The target is bacterial 6-carboxy-5,6,7,8-tetrahydropterin synthase.

Target sequence: MYYVTKRLEISAAHRLDLSYESKCTSMHGHNWIITVHCRAEELNADGMVVDFTDIKRTVLGALDHRCLNDILPFNPTAENIARWICDNVEHCYRVDVRESEGNTASYEKDL

Starting antibody Fv, each chain numbered sequentially: VH: QVQLVQSGAEVKKPGASVKVSCKASGYTFADLFMHWVRQAPGQGLEWMGYILPYALVIKYNEKFKGKATMTSDTSASTAYMELSSLRSDDTAVYYCARLGTRPSKRAYWGQGTTVTVSS VL: DIVMTQSPSTLSASVGDRVTITCKASQSVDYYLAWYQQKPGKAPKLLISDASSLASGVPSRFSGSGSGTEFTLTISSLQPDDFATYFCQQYLSSKVTFGQGTKLEIK

Every structure and binding outcome here is computed rather than measured.

Q: Does heavy Y50R with light S94T favour binding or disfavour it?

A: Favours it, by prediction, and this mutant becomes the parent sequence. Both positions keep their hydrogen bonds to target N88. Threonine, with its extra methyl, also packs against target D87 and N88, though either mutation could be responsible.

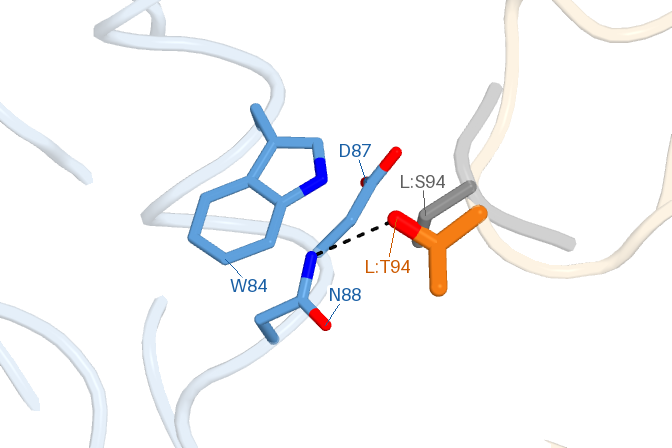
Light S94T near target W84, D87 and N88, with the old side chain gray, the new one orange and the target blue. Only one of the repeated predictions is pictured each time, with dashes for its possible hydrogen bonds; the discussion ignores those that don't recur across predictions.

Q: Quick sanity check on heavy F33E with heavy R50Y: gain, loss, or wash?

A: A large predicted loss, with no reliable pose. Heavy F33 had rested against target I71 and W84. Tyrosine at heavy 50 is tolerated in the starting design, so the likelier problem is putting a charge on that hydrophobic patch.

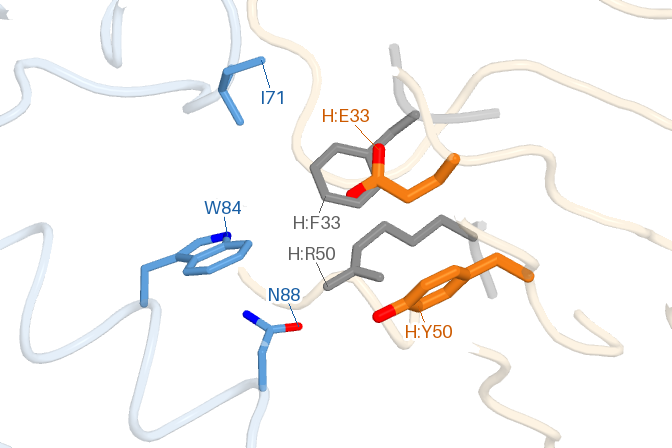
Heavy F33E and R50Y near target I71, W84 and N88.

Q: Would heavy A55E with light Y32I be a gain or a loss for binding?

A: A large predicted loss, and the antibody cannot be placed confidently. Heavy A55 had sat against target G61, while light Y32 packed against target F74 and N75 and hydrogen-bonded to the latter's backbone. Isoleucine offers neither ring nor hydroxyl, though the glutamate may also hurt.

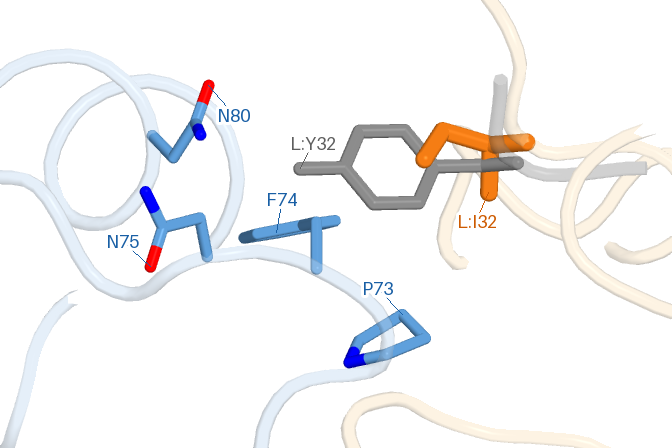
Light Y32I near target P73, F74, N75 and N80.

Q: Does heavy L32Y with light T94D give the target a stronger partner than the parent sequence?

A: No, a weaker one, as modelled. Heavy Y32 packs against target D70, which leucine only grazed. Light D94 hydrogen-bonds to target W84 and N88 but loses threonine's packing, and its charge may sit badly near target D87. Heavy K65 also loses its salt bridge to target E90.

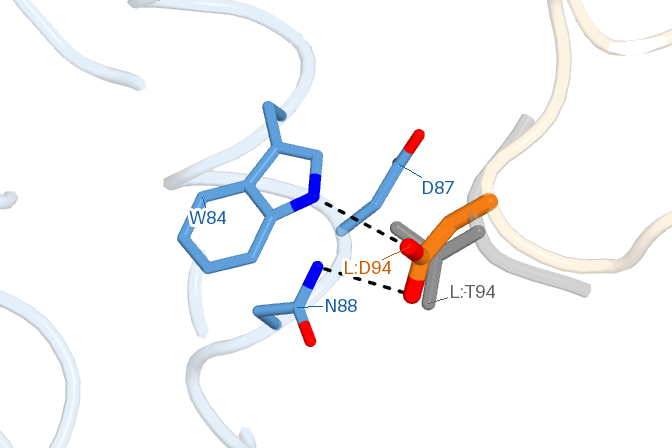
Light T94D near target W84, D87 and N88.

Q: True or false: heavy L52D with light L92I strengthens binding.

A: False; predicted binding gets far weaker, and no trustworthy pose emerges. Heavy L52 had contacted target A62, and light L92 target R83. Burying a charge against alanine seems the harsher change, but the mutations are not tested separately.

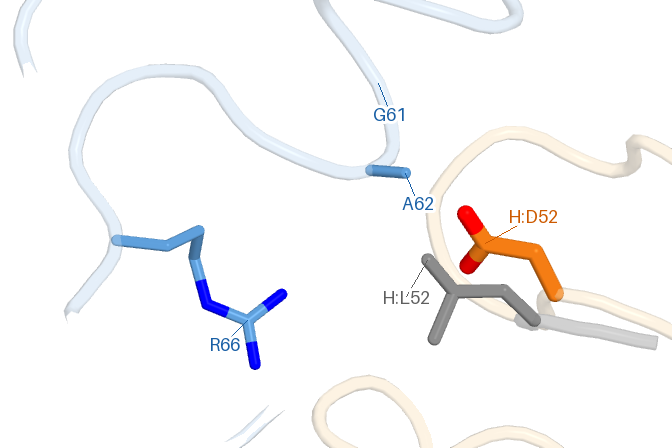
Heavy L52D, laid onto the parent's pose, near target G61, A62 and R66.

Q: Does heavy A55Y with heavy R102Y favour binding or disfavour it?

A: Neither, the prediction suggests. Heavy 55 still touches target G61. Heavy Y102 trades arginine's salt bridge to target D17 for a hydrogen bond and keeps the packing along target P73 to N75, so a positive charge looks optional here.

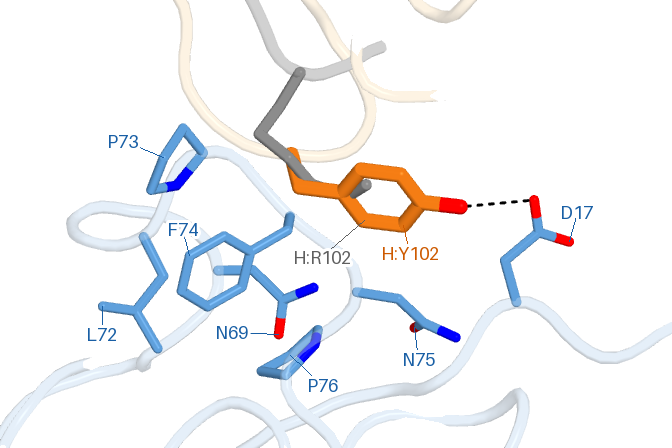
Heavy R102Y near target D17 and the L72 to P76 loop.

Q: Quick check on heavy R102Q with light Y32G: gain, loss, or wash?

A: A large predicted loss, leaving the pose uncertain. Glutamine cannot form the salt bridge to target D17, and glycine removes the ring that lay against target F74 and N75. Since heavy 102 has already tolerated losing its charge, suspicion falls on light Y32G.

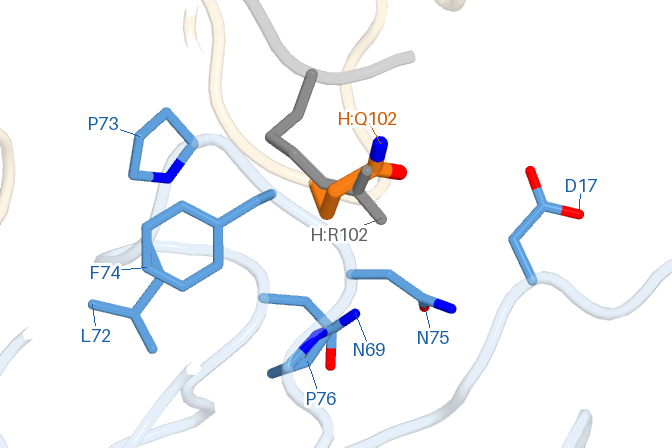
Heavy R102Q near target D17, N69 and F74.

Q: Would heavy Y54R with light T94S be a gain or a loss?

A: A predicted gain, and both mutations carry forward. Heavy Y54 only brushed target G61, whereas arginine packs against target R66, perhaps enough to offset their like charges. Light S94 gives up threonine's packing, keeps the hydrogen bond to target N88 and adds one from its backbone to target D87.

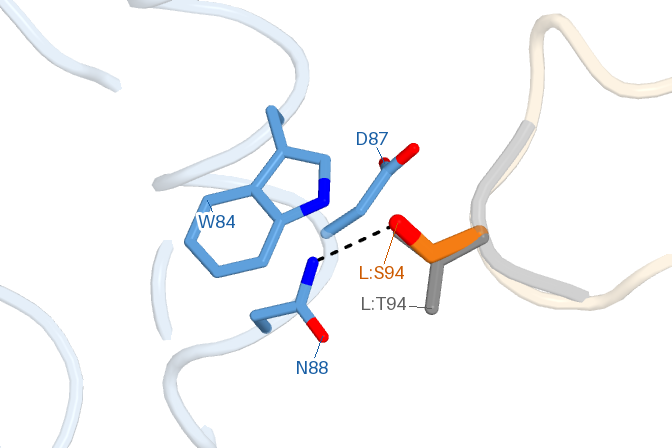
Light T94S near target W84, D87 and N88.

Q: Could you check whether heavy P103I with light Y91D makes a stronger partner than the parent sequence?

A: No, the model gives a weaker one. Heavy I103 turns proline's glancing contacts into packing against target N69 and D70, plus a backbone hydrogen bond with N69. Light D91 still touches target P73, but a carboxylate probably suits that proline less than an aromatic ring does. Light Y32 and S94 also lose hydrogen bonds.

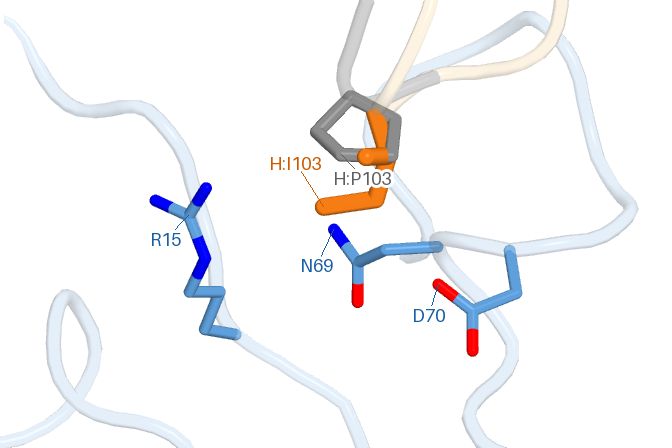
Heavy P103I near target R15, N69 and D70.

Q: True or false: heavy R50Y with heavy P103S strengthens binding.

A: True, predicted binding improves, making this the parent sequence. Heavy 50 hydrogen-bonds to target N88 either way. Unlike proline, heavy S103 has a backbone NH and a hydroxyl, and it hydrogen-bonds to target D70 and the backbone of N69. That polar fit plausibly contributes.

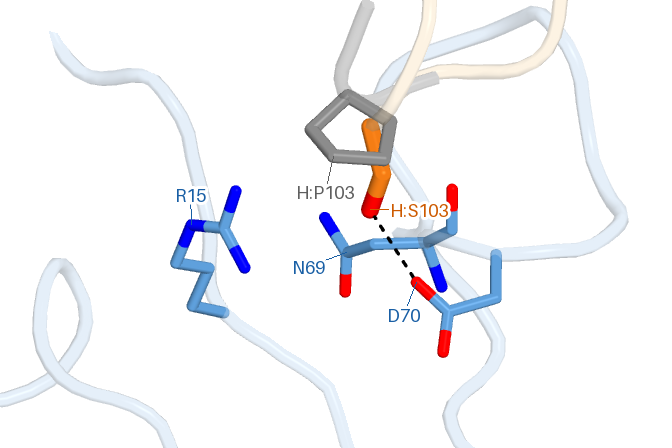
Heavy P103S near target R15, N69 and D70.

Q: Does heavy L32S with heavy R102T favour binding or disfavour it?

A: Neither, as computed. Heavy 32 lets go of target I71, and heavy 102 loses its salt bridge to target D17. Threonine keeps the backbone pairing with target N69 and L72 and hydrogen-bonds to the backbone of L72 and F74, which may compensate.

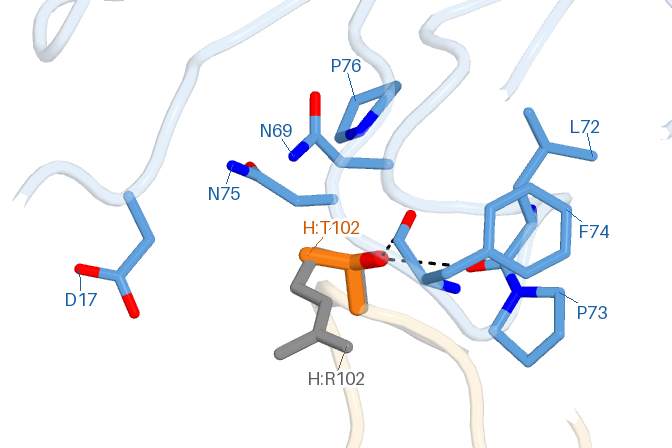
Heavy R102T near target D17, N69, L72 and F74.

Q: Heavy L32F with heavy Y50P: gain, loss, or wash?

A: A predicted wash. Heavy F32 leaves target I71 and merely skims D70, while heavy P50 drops the hydrogen bond to target N88. Neither contact seems essential, although a new salt bridge from heavy K59 to target E90 may hide a cost.

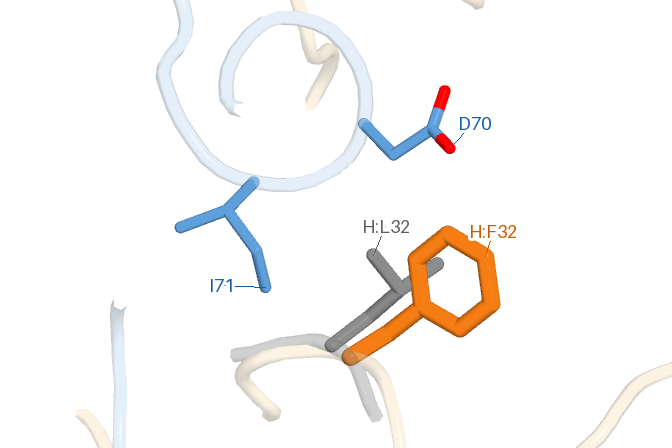
Heavy L32F near target D70 and I71.

Q: Would heavy R102T with light L92V be a gain or a loss?

A: A predicted loss. Heavy T102 again gives up target D17, and light V92 still touches target R83. The same threonine appeared in a neutral mutant, which hints that the shorter valine fits less well than leucine.

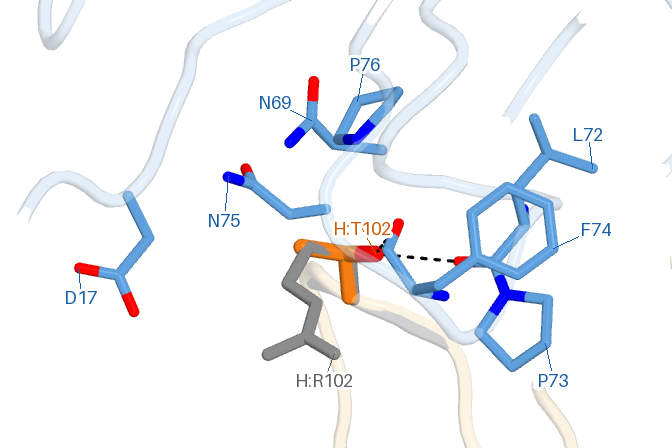
Heavy R102T near target D17, N69 and the L72 to P76 loop.

Q: Does heavy R102L with light Y91L give the target a stronger partner than the parent sequence?

A: No, a weaker one is expected. Heavy L102 keeps the backbone pairing, but its nonpolar side chain loses the bonds to target D17 and P73. Light L91 still meets target P73, now without a ring, and light L92 slips off target R83. Either mutation could be to blame.

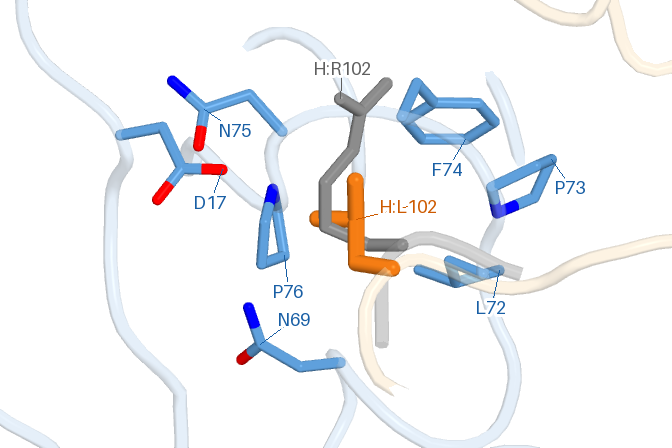
Heavy R102L near target D17, P73 and F74.

Q: True or false: heavy S103D with light S94Y strengthens binding.

A: False; modelled binding gets weaker. Heavy D103 gains a salt bridge to target R15, but replaces serine's hydrogen bond to target D70 with a close approach of like charges. That repulsion may outweigh the additions, including light Y94 packing against target D87, which serine hardly reached.

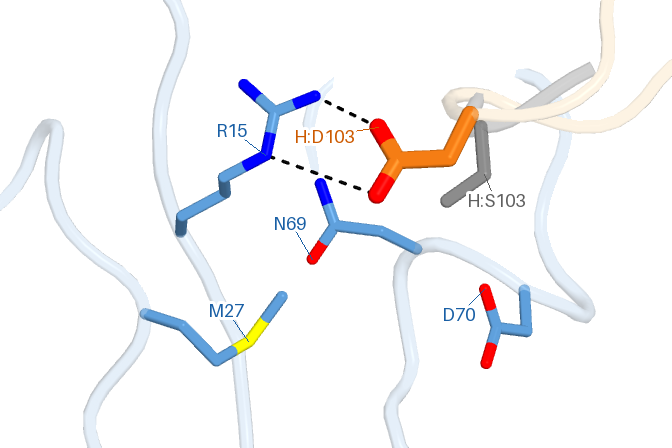
Heavy S103D near target R15, M27, N69 and D70.

Q: Does heavy R102Y with light L92Y favour binding or disfavour it?

A: Neither, going by the prediction. Heavy Y102 swaps the target D17 salt bridge for a hydrogen bond and lies along target P73 to P76. Light Y92 keeps leucine's contact with target R83 and adds a backbone hydrogen bond. The rings appear to fit without adding much.

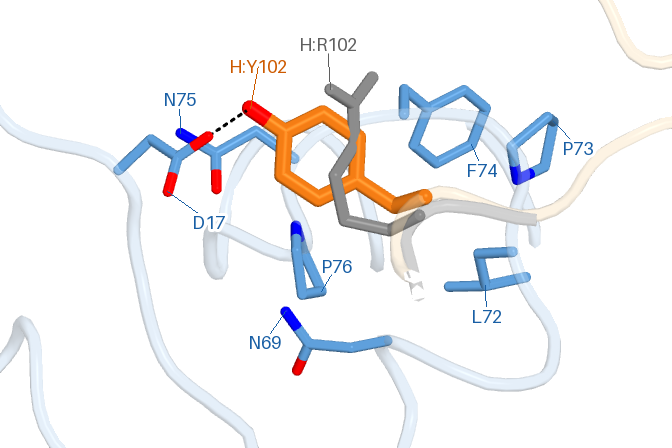
Heavy R102Y near target D17 and P73 to P76.

Q: Quick sanity check on heavy S104D with light K95P: gain, loss, or wash?

A: A predicted gain, and both mutations stay. Neither position holds a lasting contact with the target before or after, so direct contacts don't explain it. The loops may settle differently: heavy F33 gains packing against target I71 and heavy Y50 a hydrogen bond to target W84, while some other contacts disappear.

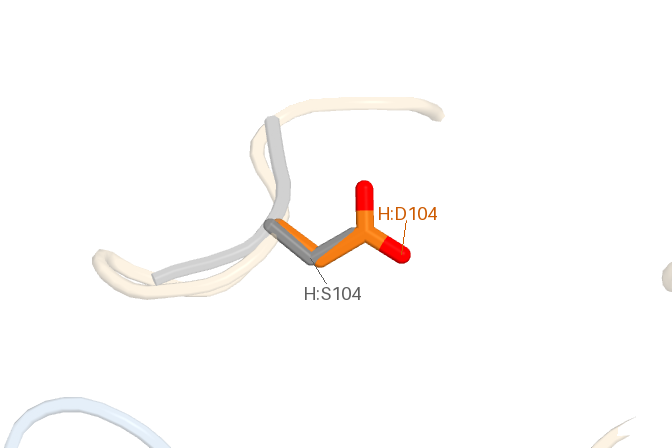
Heavy S104D, with no target residue close enough to draw.

That mutant is the best of the series, with far better predicted binding than the start and a confidently modelled interface. It differs from the start by heavy Y54R, P103S and S104D, and light K95P.

Final sequence: VH: QVQLVQSGAEVKKPGASVKVSCKASGYTFADLFMHWVRQAPGQGLEWMGYILPRALVIKYNEKFKGKATMTSDTSASTAYMELSSLRSDDTAVYYCARLGTRSDKRAYWGQGTTVTVSS VL: DIVMTQSPSTLSASVGDRVTITCKASQSVDYYLAWYQQKPGKAPKLLISDASSLASGVPSRFSGSGSGTEFTLTISSLQPDDFATYFCQQYLSSPVTFGQGTKLEIK

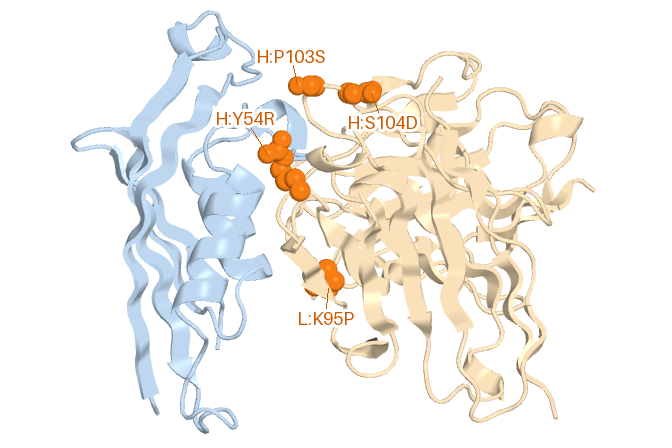
The final complex, with the target pale blue, the binder pale orange and side chains that differ from the start as orange spheres.

Against this target, the predictions favour hydrophobic residues at heavy F33 and L52, covering target A62, I71 and W84, and tyrosines at light 32 and 91, along target P73 to N75. Every mutant replacing one of these fares worse, although each carries a second mutation. Light 92, facing target R83, seems to prefer leucine or tyrosine to valine or isoleucine.

They also favour backbone pairing of heavy 102 and 103 with target N69 and L72, with a small, neutral hydrogen bonder such as serine at heavy 103. Heavy 102 can accept arginine, tyrosine or threonine, depending on the accompanying mutation. Heavy R54 with light S94, and heavy D104 with light P95, are favoured as pairs.

The main things to avoid appear to be stripping away the aromatic anchors and placing acidic side chains against hydrophobic surfaces or directly beside target D70 and D87.